# Design review: a nanobody against an Acidobacteriaceae response regulator

Target, a response regulator from an Acidobacteriaceae bacterium: MKVLVADDDRDQLSLRCMLLGRSGFETLPAGTAAFALDLAAAHRPSCAVLDLRFPTRERGLQLIRDLKALDPALRIVVLTGADAHRLAQAPEKTLIDAIITKGSPSSALIEKLRAFASQPGCDG

Starting nanobody: QVQLVESGGGLVQAGGSLRLSCAASGRLTIDEVIGWFRQAPGKEREFVAAIFMINNLTYYADSVKGRFTISRDNAKNTVYLQMNSLKPEDTAVYYCAAVDITGYTLGNAERYEYWGQGTQVTVSS

The two are predicted to dock like this:
């Protein structure tokens, strides 16, 4: 399964790509929203794992809107810190397939992505 | 810091092959993307190929797809550009360059932080 990984922090982007790669996912790393959209268009990944602040919350929400406009079937997992309650109030919540709090065990992200991989695009 | 040194350039007849090497004199980390660019006289530097060290994801300019292959040798800290079916239009100075994983954009030379000195490739008809 191809997974777009978007984070503007070099260490977090690399760590996440290594984690997911060791778990059997093909990762597509993007450090900017523009490149994330280029990768999504070129590779048609099944899932995207996005840091909500990318680099800001509003820019992250814009990327979510743009990715879903590009590919409505793309499953979006958002990684968030203290913003989880504000995200629950945002209109973009309906575009997000899972929210994972930063600090969660790495298994939480892996299990969520594996669940999406076992449920083809008609599953929510 | 990473220092990059290209080698393997030379004169070759059309239809021939060359392999360029980009040796890093420092540790290439998984955080790096290594690209090849080329510049012909009077033209702007253009993207040729790139490889992501984290997962070996590769990209090619349309003009070289099917003829050029980028690869690496982790043991030697070296990235290669195998150039087959060379044409006179491939004549240029070839540069390798490095950018971190967050700075990469497809084909955009100004994002690359470290550059080699270049190696001349000349393809005669």
């Amino acid at each position: 399964m191809k997974v777009l990984v978007a984070d503007d922090d070099r260490d977090q982007l690399s760590l996440r790509c290594m984690l997911l790669g060791r778990s059997g996912f093909e990762t597509l790393p993007a450090g900017t929203a523009a490149f994330a959209l280029d990768l999504a268009a070129a590779h048609r990944p099944s899932c995207a794992v996005l840091d909500l602040r990318f680099p800001t919350r509003e820019r992250g929400l814009q990327l979510i809107r743009d990715l879903k406009a590009l590919d409505p079937a793309l499953r979006i997992v958002v990684l968030t810190g203290a913003d989880a309650h504000r995200l629950a109030q945002a209109p973009e919540k309906t575009l997000i397939d899972a929210i994972i709090t930063k600090g969660s065990p790495s298994s939480a992200l892996i299990e969520k992505l594996r669940a999406f991989a076992s449920q083809p695009g008609c599953d929510g | 810091q990473v220092q990059l040194v290209e080698s393997g350039g030379g004169l070759v007849q059309a239809g021939g092959s060359l392999r360029l090497s980009c040796a890093a004199s420092g540790r290439l980390t998984i955080d790096e993307v290594i690209g090849w660019f080329r510049q012909a006289p009077g033209k702007e530097r253009e993207f040729v190929a790139a490889i992501f060290m984290i997962n070996n994801l590769t990209y090619y300019a349309d003009s070289v797809k099917g003829r050029f292959t980028i690869s690496r040798d982790n043991a030697k800290n070296t990235v290669y550009l195998q150039m087959n079916s060379l044409k006179p239009e491939d004549t240029a100075v070839y540069y390798c360059a490095a950018v971190d994983i967050t700075g990469y954009t497809l084909g955009n030379a100004e994002r690359y932080e470290y550059w080699g000195q270049g190696t001349q490739v000349t393809v005669s008809s």

The site combined a charged patch (target D8, R10 and D11), a helical face (L13, C17 and M18), a strand (T27 to P29) and a further helix (F35, L39 and H43). The binder's CDR1 lay over R10 and M18, CDR2 ran from M18 across the strand to H43, and CDR3 reached from D8 to F35. Numbering is sequential along each chain and follows no antibody scheme. All structures and binding effects here were computed, and none was measured.

## Round 1: D31N

Scoring D31N suggested essentially unchanged binding. In CDR1, binder D31 had rested against target R10, close to the like charge of D11. Asparagine removed that repulsion and hydrogen-bonded to target S14, but lost the R10 contact. These effects may have cancelled, and the starting design remained the current lead.

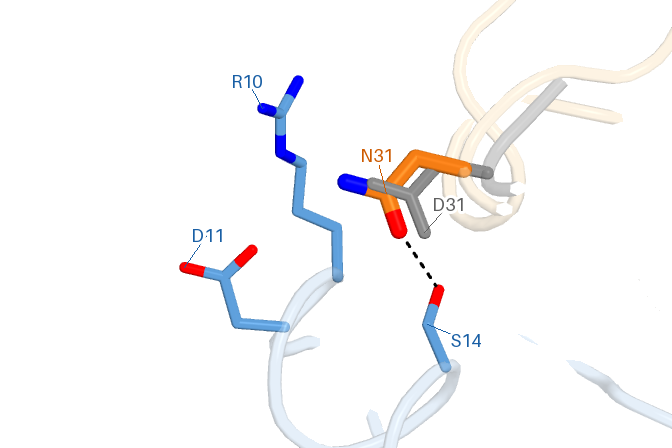
D31N beside target R10, D11 and S14, with the old side chain in gray, the new one in orange and target residues in blue. The close-ups each come from a single predicted structure, whose polar contacts are dashed; the text follows the consensus of the predictions, so the two can differ.

## Round 2: D31S

Against the current lead, D31S likely lost heavily on binding. The variant could not be placed reliably on the target. Serine removed the charge just as asparagine had, so its shorter reach toward target R10 and S14 was a plausible cause. The swap was dropped.

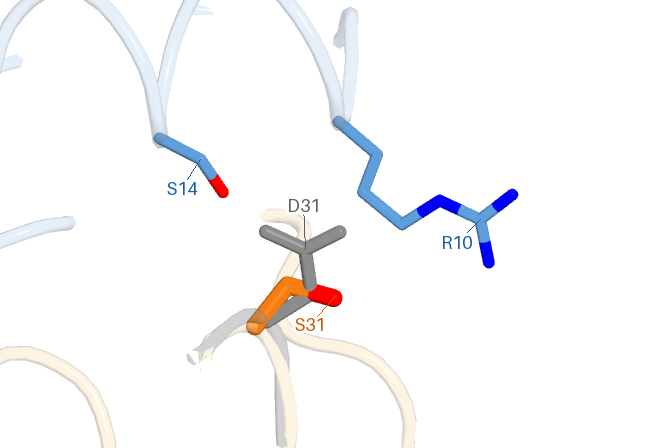
D31S near target R10 and S14, with the variant laid onto the earlier design's pose.

## Round 3: L57Y and I101K

The binder with L57Y and I101K was predicted to underperform the current lead by a wide margin. Binder L57 in CDR2 had touched target L28, and I101 in CDR3 had lain against L13 and P29. With a bulky ring and a positive charge at these nonpolar contacts, no dependable binding mode emerged. Either swap could have been responsible, and neither was kept.

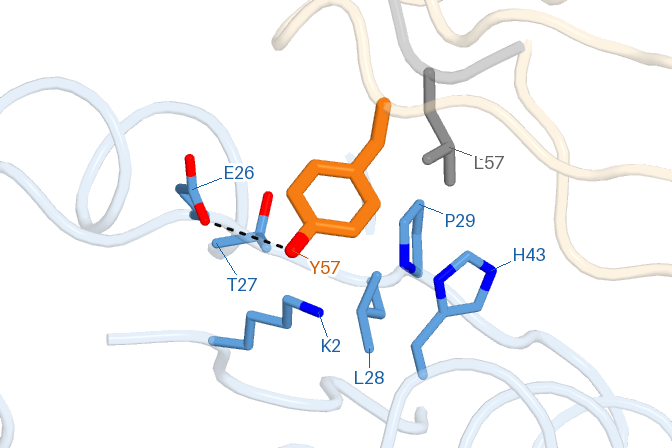
L57Y near target T27, L28, P29 and H43.

## Round 4: I101D

For I101D, computed binding worsened sharply, and the model found no convincing placement. A carboxylate between target L13 and P29 would give up water with little compensation, which probably explained the loss. Isoleucine stayed.

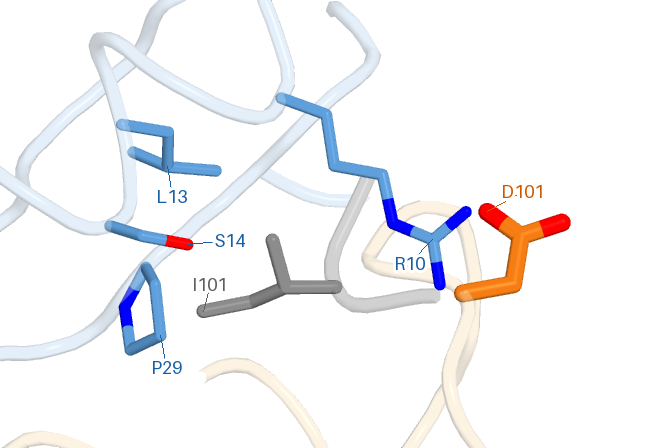
I101D among target R10, L13, S14 and P29.

## Round 5: E32Y

E32Y was predicted to make the binder more potent at binding the target. Binder E32 in CDR1 had made no lasting contact, whereas tyrosine grazed target R10, and binder T102 gained contact with L13. The ring may have helped settle the neighbouring loops, although such light contacts explained little. This became the current lead.

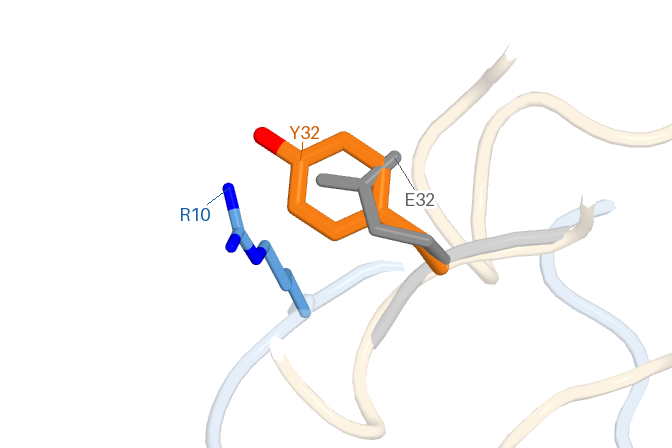
E32Y beside target R10.

## Round 6: I101Y

With I101Y, the binder's modelled hold on the target loosened greatly. Isoleucine had been nestled among target R10, L13 and P29, while the tyrosine variant had no trustworthy pose. The space seemed to need a compact nonpolar side chain, which a large ring could not supply. The swap was discarded.

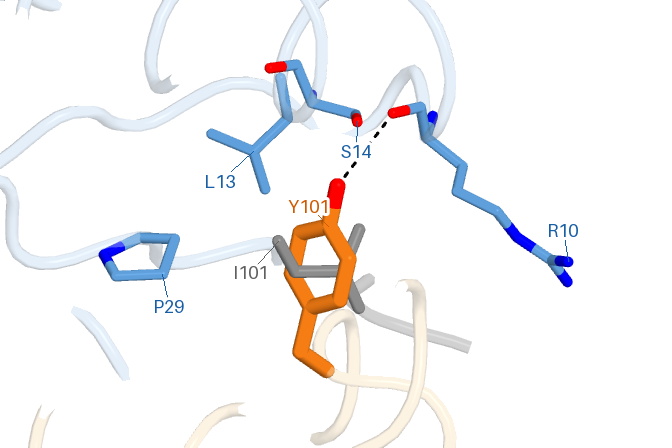
I101Y among target R10, L13, S14 and P29.

## Round 7: D31W and N55T

Scoring D31W with N55T suggested much poorer binding, and the docking became uncertain. In the current lead, binder D31 formed a salt bridge with target R10 and a hydrogen bond to S14, while N55 in CDR2 hydrogen-bonded to T27, including its backbone. Tryptophan may have crowded the helix, or threonine may have fallen short of the strand. Both were dropped.

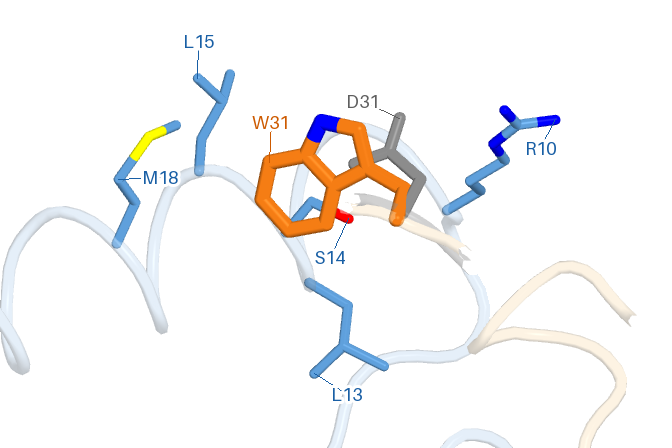
D31W near target R10, L13, S14 and M18, with the variant laid onto the earlier design's pose.

## Round 8: D31N and T102V

Against the current lead, D31N with T102V likely won on binding. Binder N31 kept the contacts with target R10 and S14, giving up both the salt bridge and the repulsion from D11. In CDR3, V102 retained threonine's contacts with target D8, R10 and L13 and added G31. Binder I30 and I54 lost touch with M18 and C17, respectively.

Valine resembles threonine with a methyl in place of the hydroxyl, which may have suited a partly buried position. The earlier tie for D31N hinted that valine mattered more, but that test predated Y32. Both swaps were carried forward.

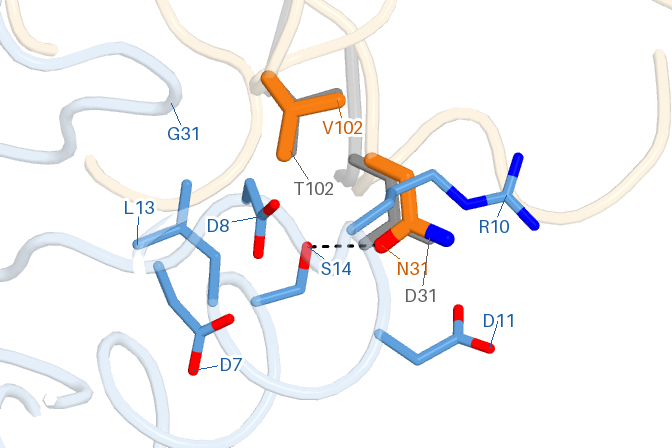
T102V and D31N near target D8, R10, D11, L13, S14 and G31.

## Round 9: Y32I and L106I

The binder with Y32I and L106I was expected to underperform the current lead. Isoleucine at 32 lost tyrosine's light touch on target R10. At 106 in CDR3, both isomers met target F35, and binder I30 regained M18. The result fitted a useful role for Y32, though the altered branching at 106 could also have hurt. Neither was kept.

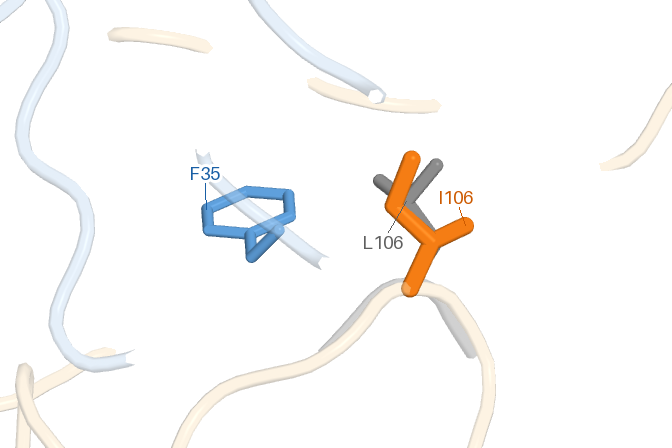
L106I beside target F35.

## Round 10: G103R

For G103R, computed binding improved. Neither glycine nor arginine at this CDR3 position made a persistent contact, so the interface did not explain the gain. A stiffer loop or a longer-range charge effect was possible. The variant became the current lead.

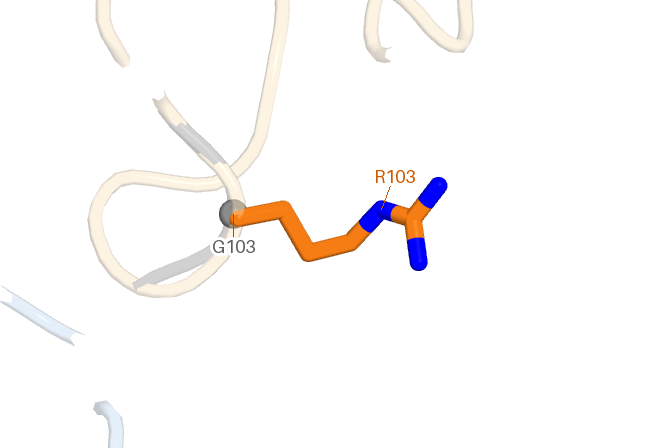
G103R, with no target residue close enough to be drawn.

## Round 11: V102L

V102L was predicted to leave the binder far less potent at binding. Valine had fitted against target D8, R10, L13 and G31. Leucine kept D8 and R10 and reached D9, but lost L13 and G31. Its longer side chain apparently could not sit in the same recess, so valine stayed.

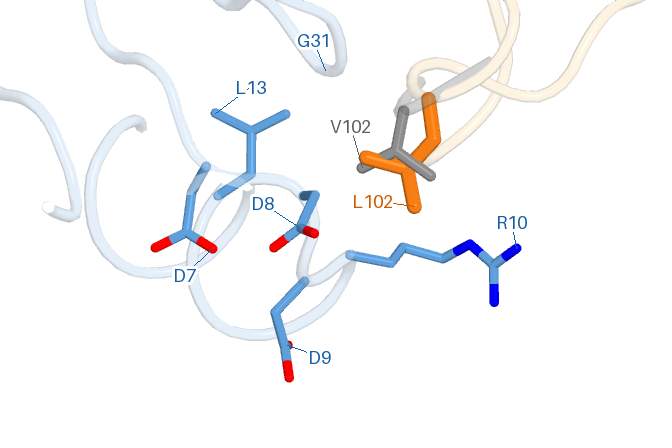
V102L among target D8, D9, R10, L13 and G31.

## Round 12: N31D and V102T

With N31D and V102T, the modelled hold loosened. Binder D31 recovered its salt bridge to target R10, along with the unfavourable approach to D11. T102 lacked valine's contacts with L13 and G31, and binder I54 lost S14. The salt bridge seemingly did not repay these costs, and the double reversal was rejected.

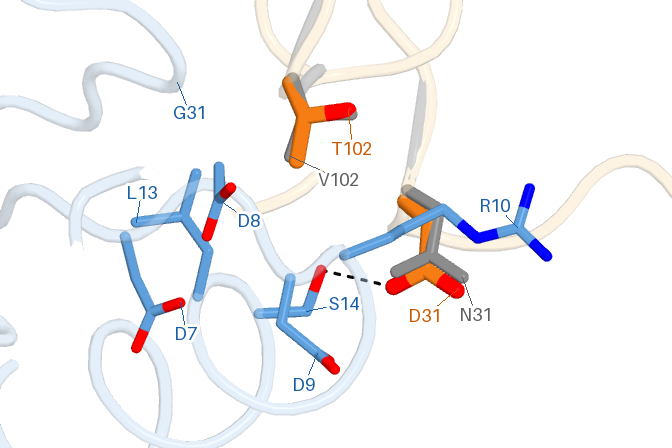
V102T and N31D near target D8, R10, L13, S14 and G31.

## Round 13: I30L and I101N

Scoring I30L with I101N suggested far poorer binding. In CDR1, leucine reached target M18, where I30 had no stable contact. However, N101 only skimmed L13, S14 and G31 in place of isoleucine's packing against L13 and P29, and binder I54 lost S14. Earlier results made position 101 the likelier cause, although it was not isolated. Both swaps were dropped.

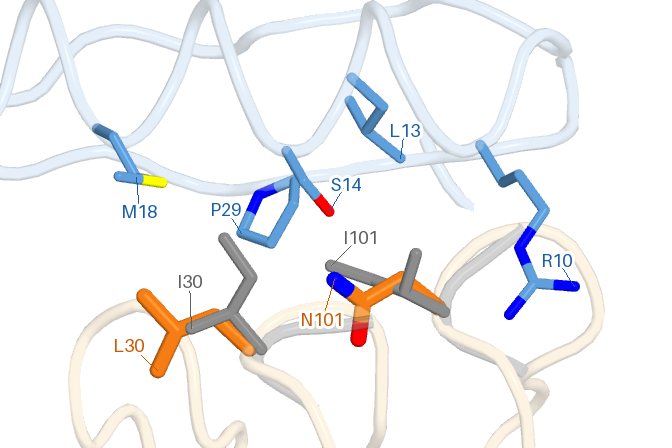
I101N and I30L near target L13, S14, M18 and P29.

## Round 14: I101T and L106P

Against the current lead, I101T with L106P likely lost badly on binding. Threonine kept isoleucine's branching but only brushed target L13, P29 and G31. P106 still met F35, as leucine had, while binder Y59 gained F35 and lost its hydrogen bond to H43. Reduced nonpolar bulk or a loop distorted by proline could have accounted for the loss. Neither was kept.

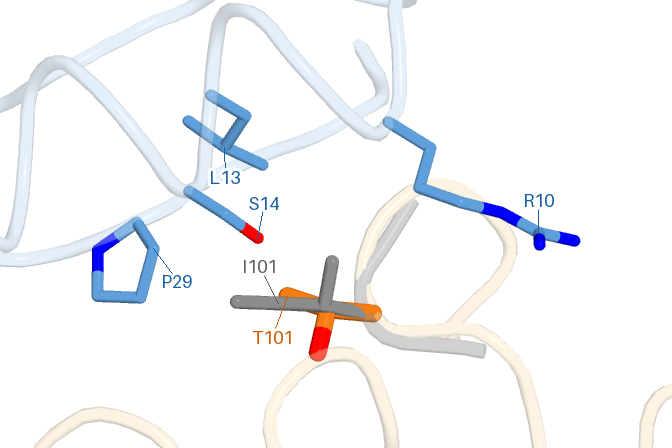
I101T among target R10, L13, S14 and P29.

## Round 15: I54V and Y104M

The binder with I54V and Y104M was predicted to outbind the current lead. In CDR2, V54 kept isoleucine's contacts with target S14 and M18 and added C17. In CDR3, M104 took over tyrosine's contact with F35. Binder N31 also gained a hydrogen bond to D11, and I101 met R10. The slimmer side chains may have let the loops seat better, though their shares could not be separated. Both were carried forward.

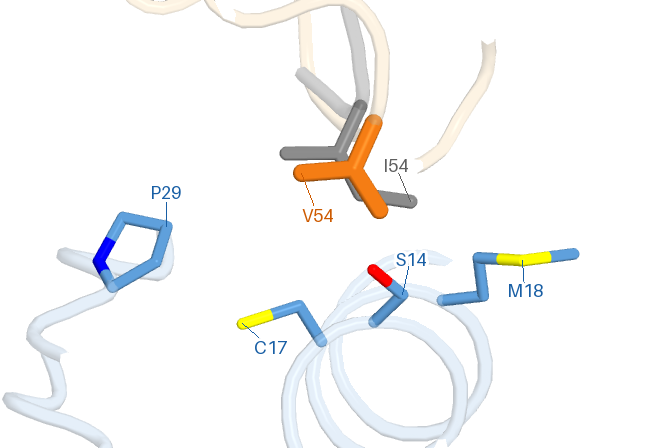
I54V near target S14, C17, M18 and P29.

## Round 16: T105Y

For T105Y, computed binding held about level. Binder T105 in CDR3 had only grazed target F35. Tyrosine lay against A34, F35 and D38 and hydrogen-bonded to D38, while binder I30 picked up S14. The contacts did not explain the tie, though the cost of taking water from D38 might have offset them. The current lead stood.

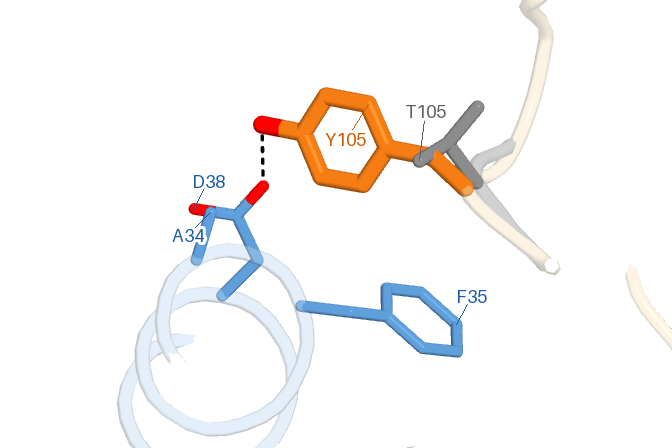
T105Y beside target A34, F35 and D38.

## Round 17: F52V and T105Y

F52V with T105Y was predicted to make the binder less potent at binding. Y105 repeated its contacts, but V52 in CDR2 scarcely reached target P29, where phenylalanine had covered both P29 and F35. Binder Y59 also lost its hydrogen bond to H43. Since T105Y alone had tied on the same background, removing the ring at 52 was the probable cause. The pair was dropped.

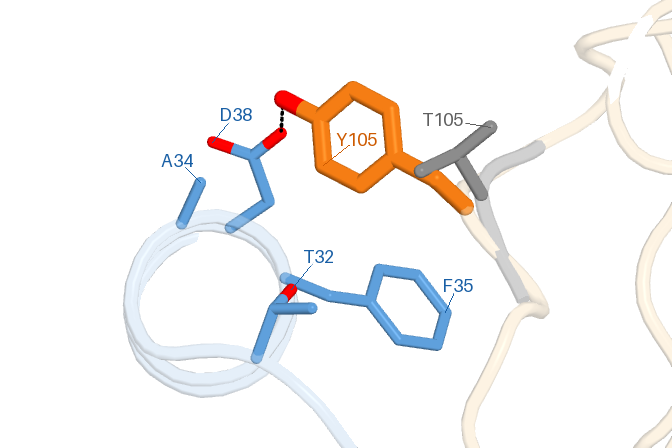
T105Y near target T32, A34, F35 and D38.

## Round 18: D100S and V102K

With D100S and V102K, the modelled hold loosened. Binder D100 in CDR3 had formed a salt bridge with target R10, which serine hardly reached. K102 touched only R10, a like charge, and lost valine's contacts with D8, L13 and G31. Either change could have weakened the interface, and neither was kept.

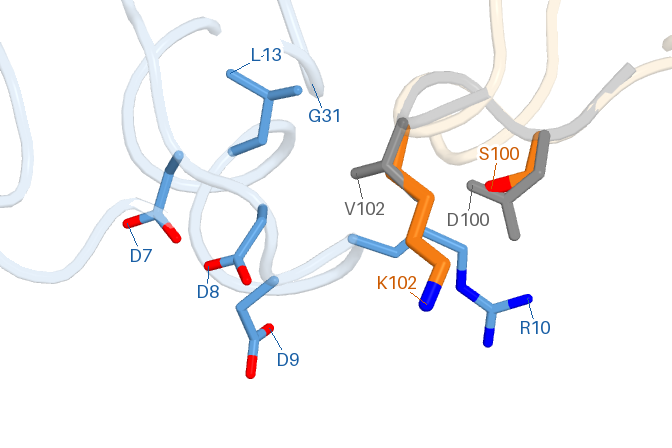
V102K and D100S near target D8, R10, L13 and G31.

## The final design

The best design came from round 15 and carried D31N, E32Y, I54V, T102V, G103R and Y104M. It was predicted to bind far better than the start, with a confidently modelled interface.

Final sequence: QVQLVESGGGLVQAGGSLRLSCAASGRLTINYVIGWFRQAPGKEREFVAAIFMVNNLTYYADSVKGRFTISRDNAKNTVYLQMNSLKPEDTAVYYCAAVDIVRMTLGNAERYEYWGQGTQVTVSS

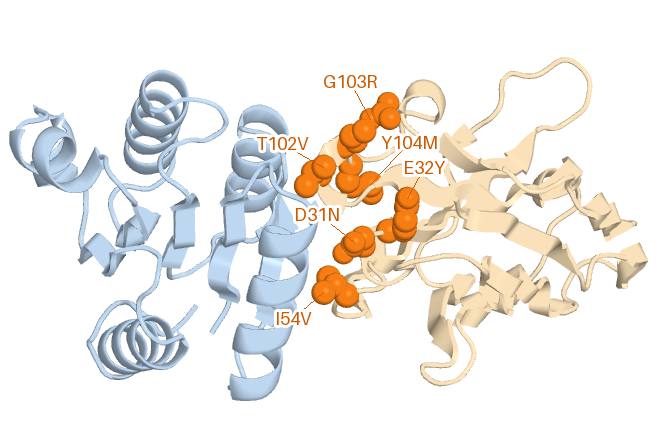
The whole final complex, with the target in pale blue, the binder in pale orange and side chains that differ from the start as orange spheres.

## What the target wants

The predictions favored closely fitted aliphatic side chains in CDR3: binder I101 against target L13 and P29, and V102 between D8, R10, L13 and G31. Every variant that replaced I101, whether with a charged, polar or aromatic residue, fared far worse, as did leucine at 102.

At the charged patch, the favored arrangement paired binder D100 with target R10 and used neutral N31 to hydrogen-bond to D11 and S14. Serine at 31 was strongly disfavored. Y32 and R103 each improved predicted binding with little or no direct contact.

Elsewhere, the models favored an aromatic F52 over target P29 and F35, with nonpolar M104 and L106 also meeting F35, and a small V54 against C17 and M18. Binder N55 bonded to T27, L57 touched L28, and Y59 met L39 and bonded to H43, though none of these was tested alone. Extending the interface toward target D38 brought no predicted gain, so the predictions favored preserving the central fit over enlarging the footprint.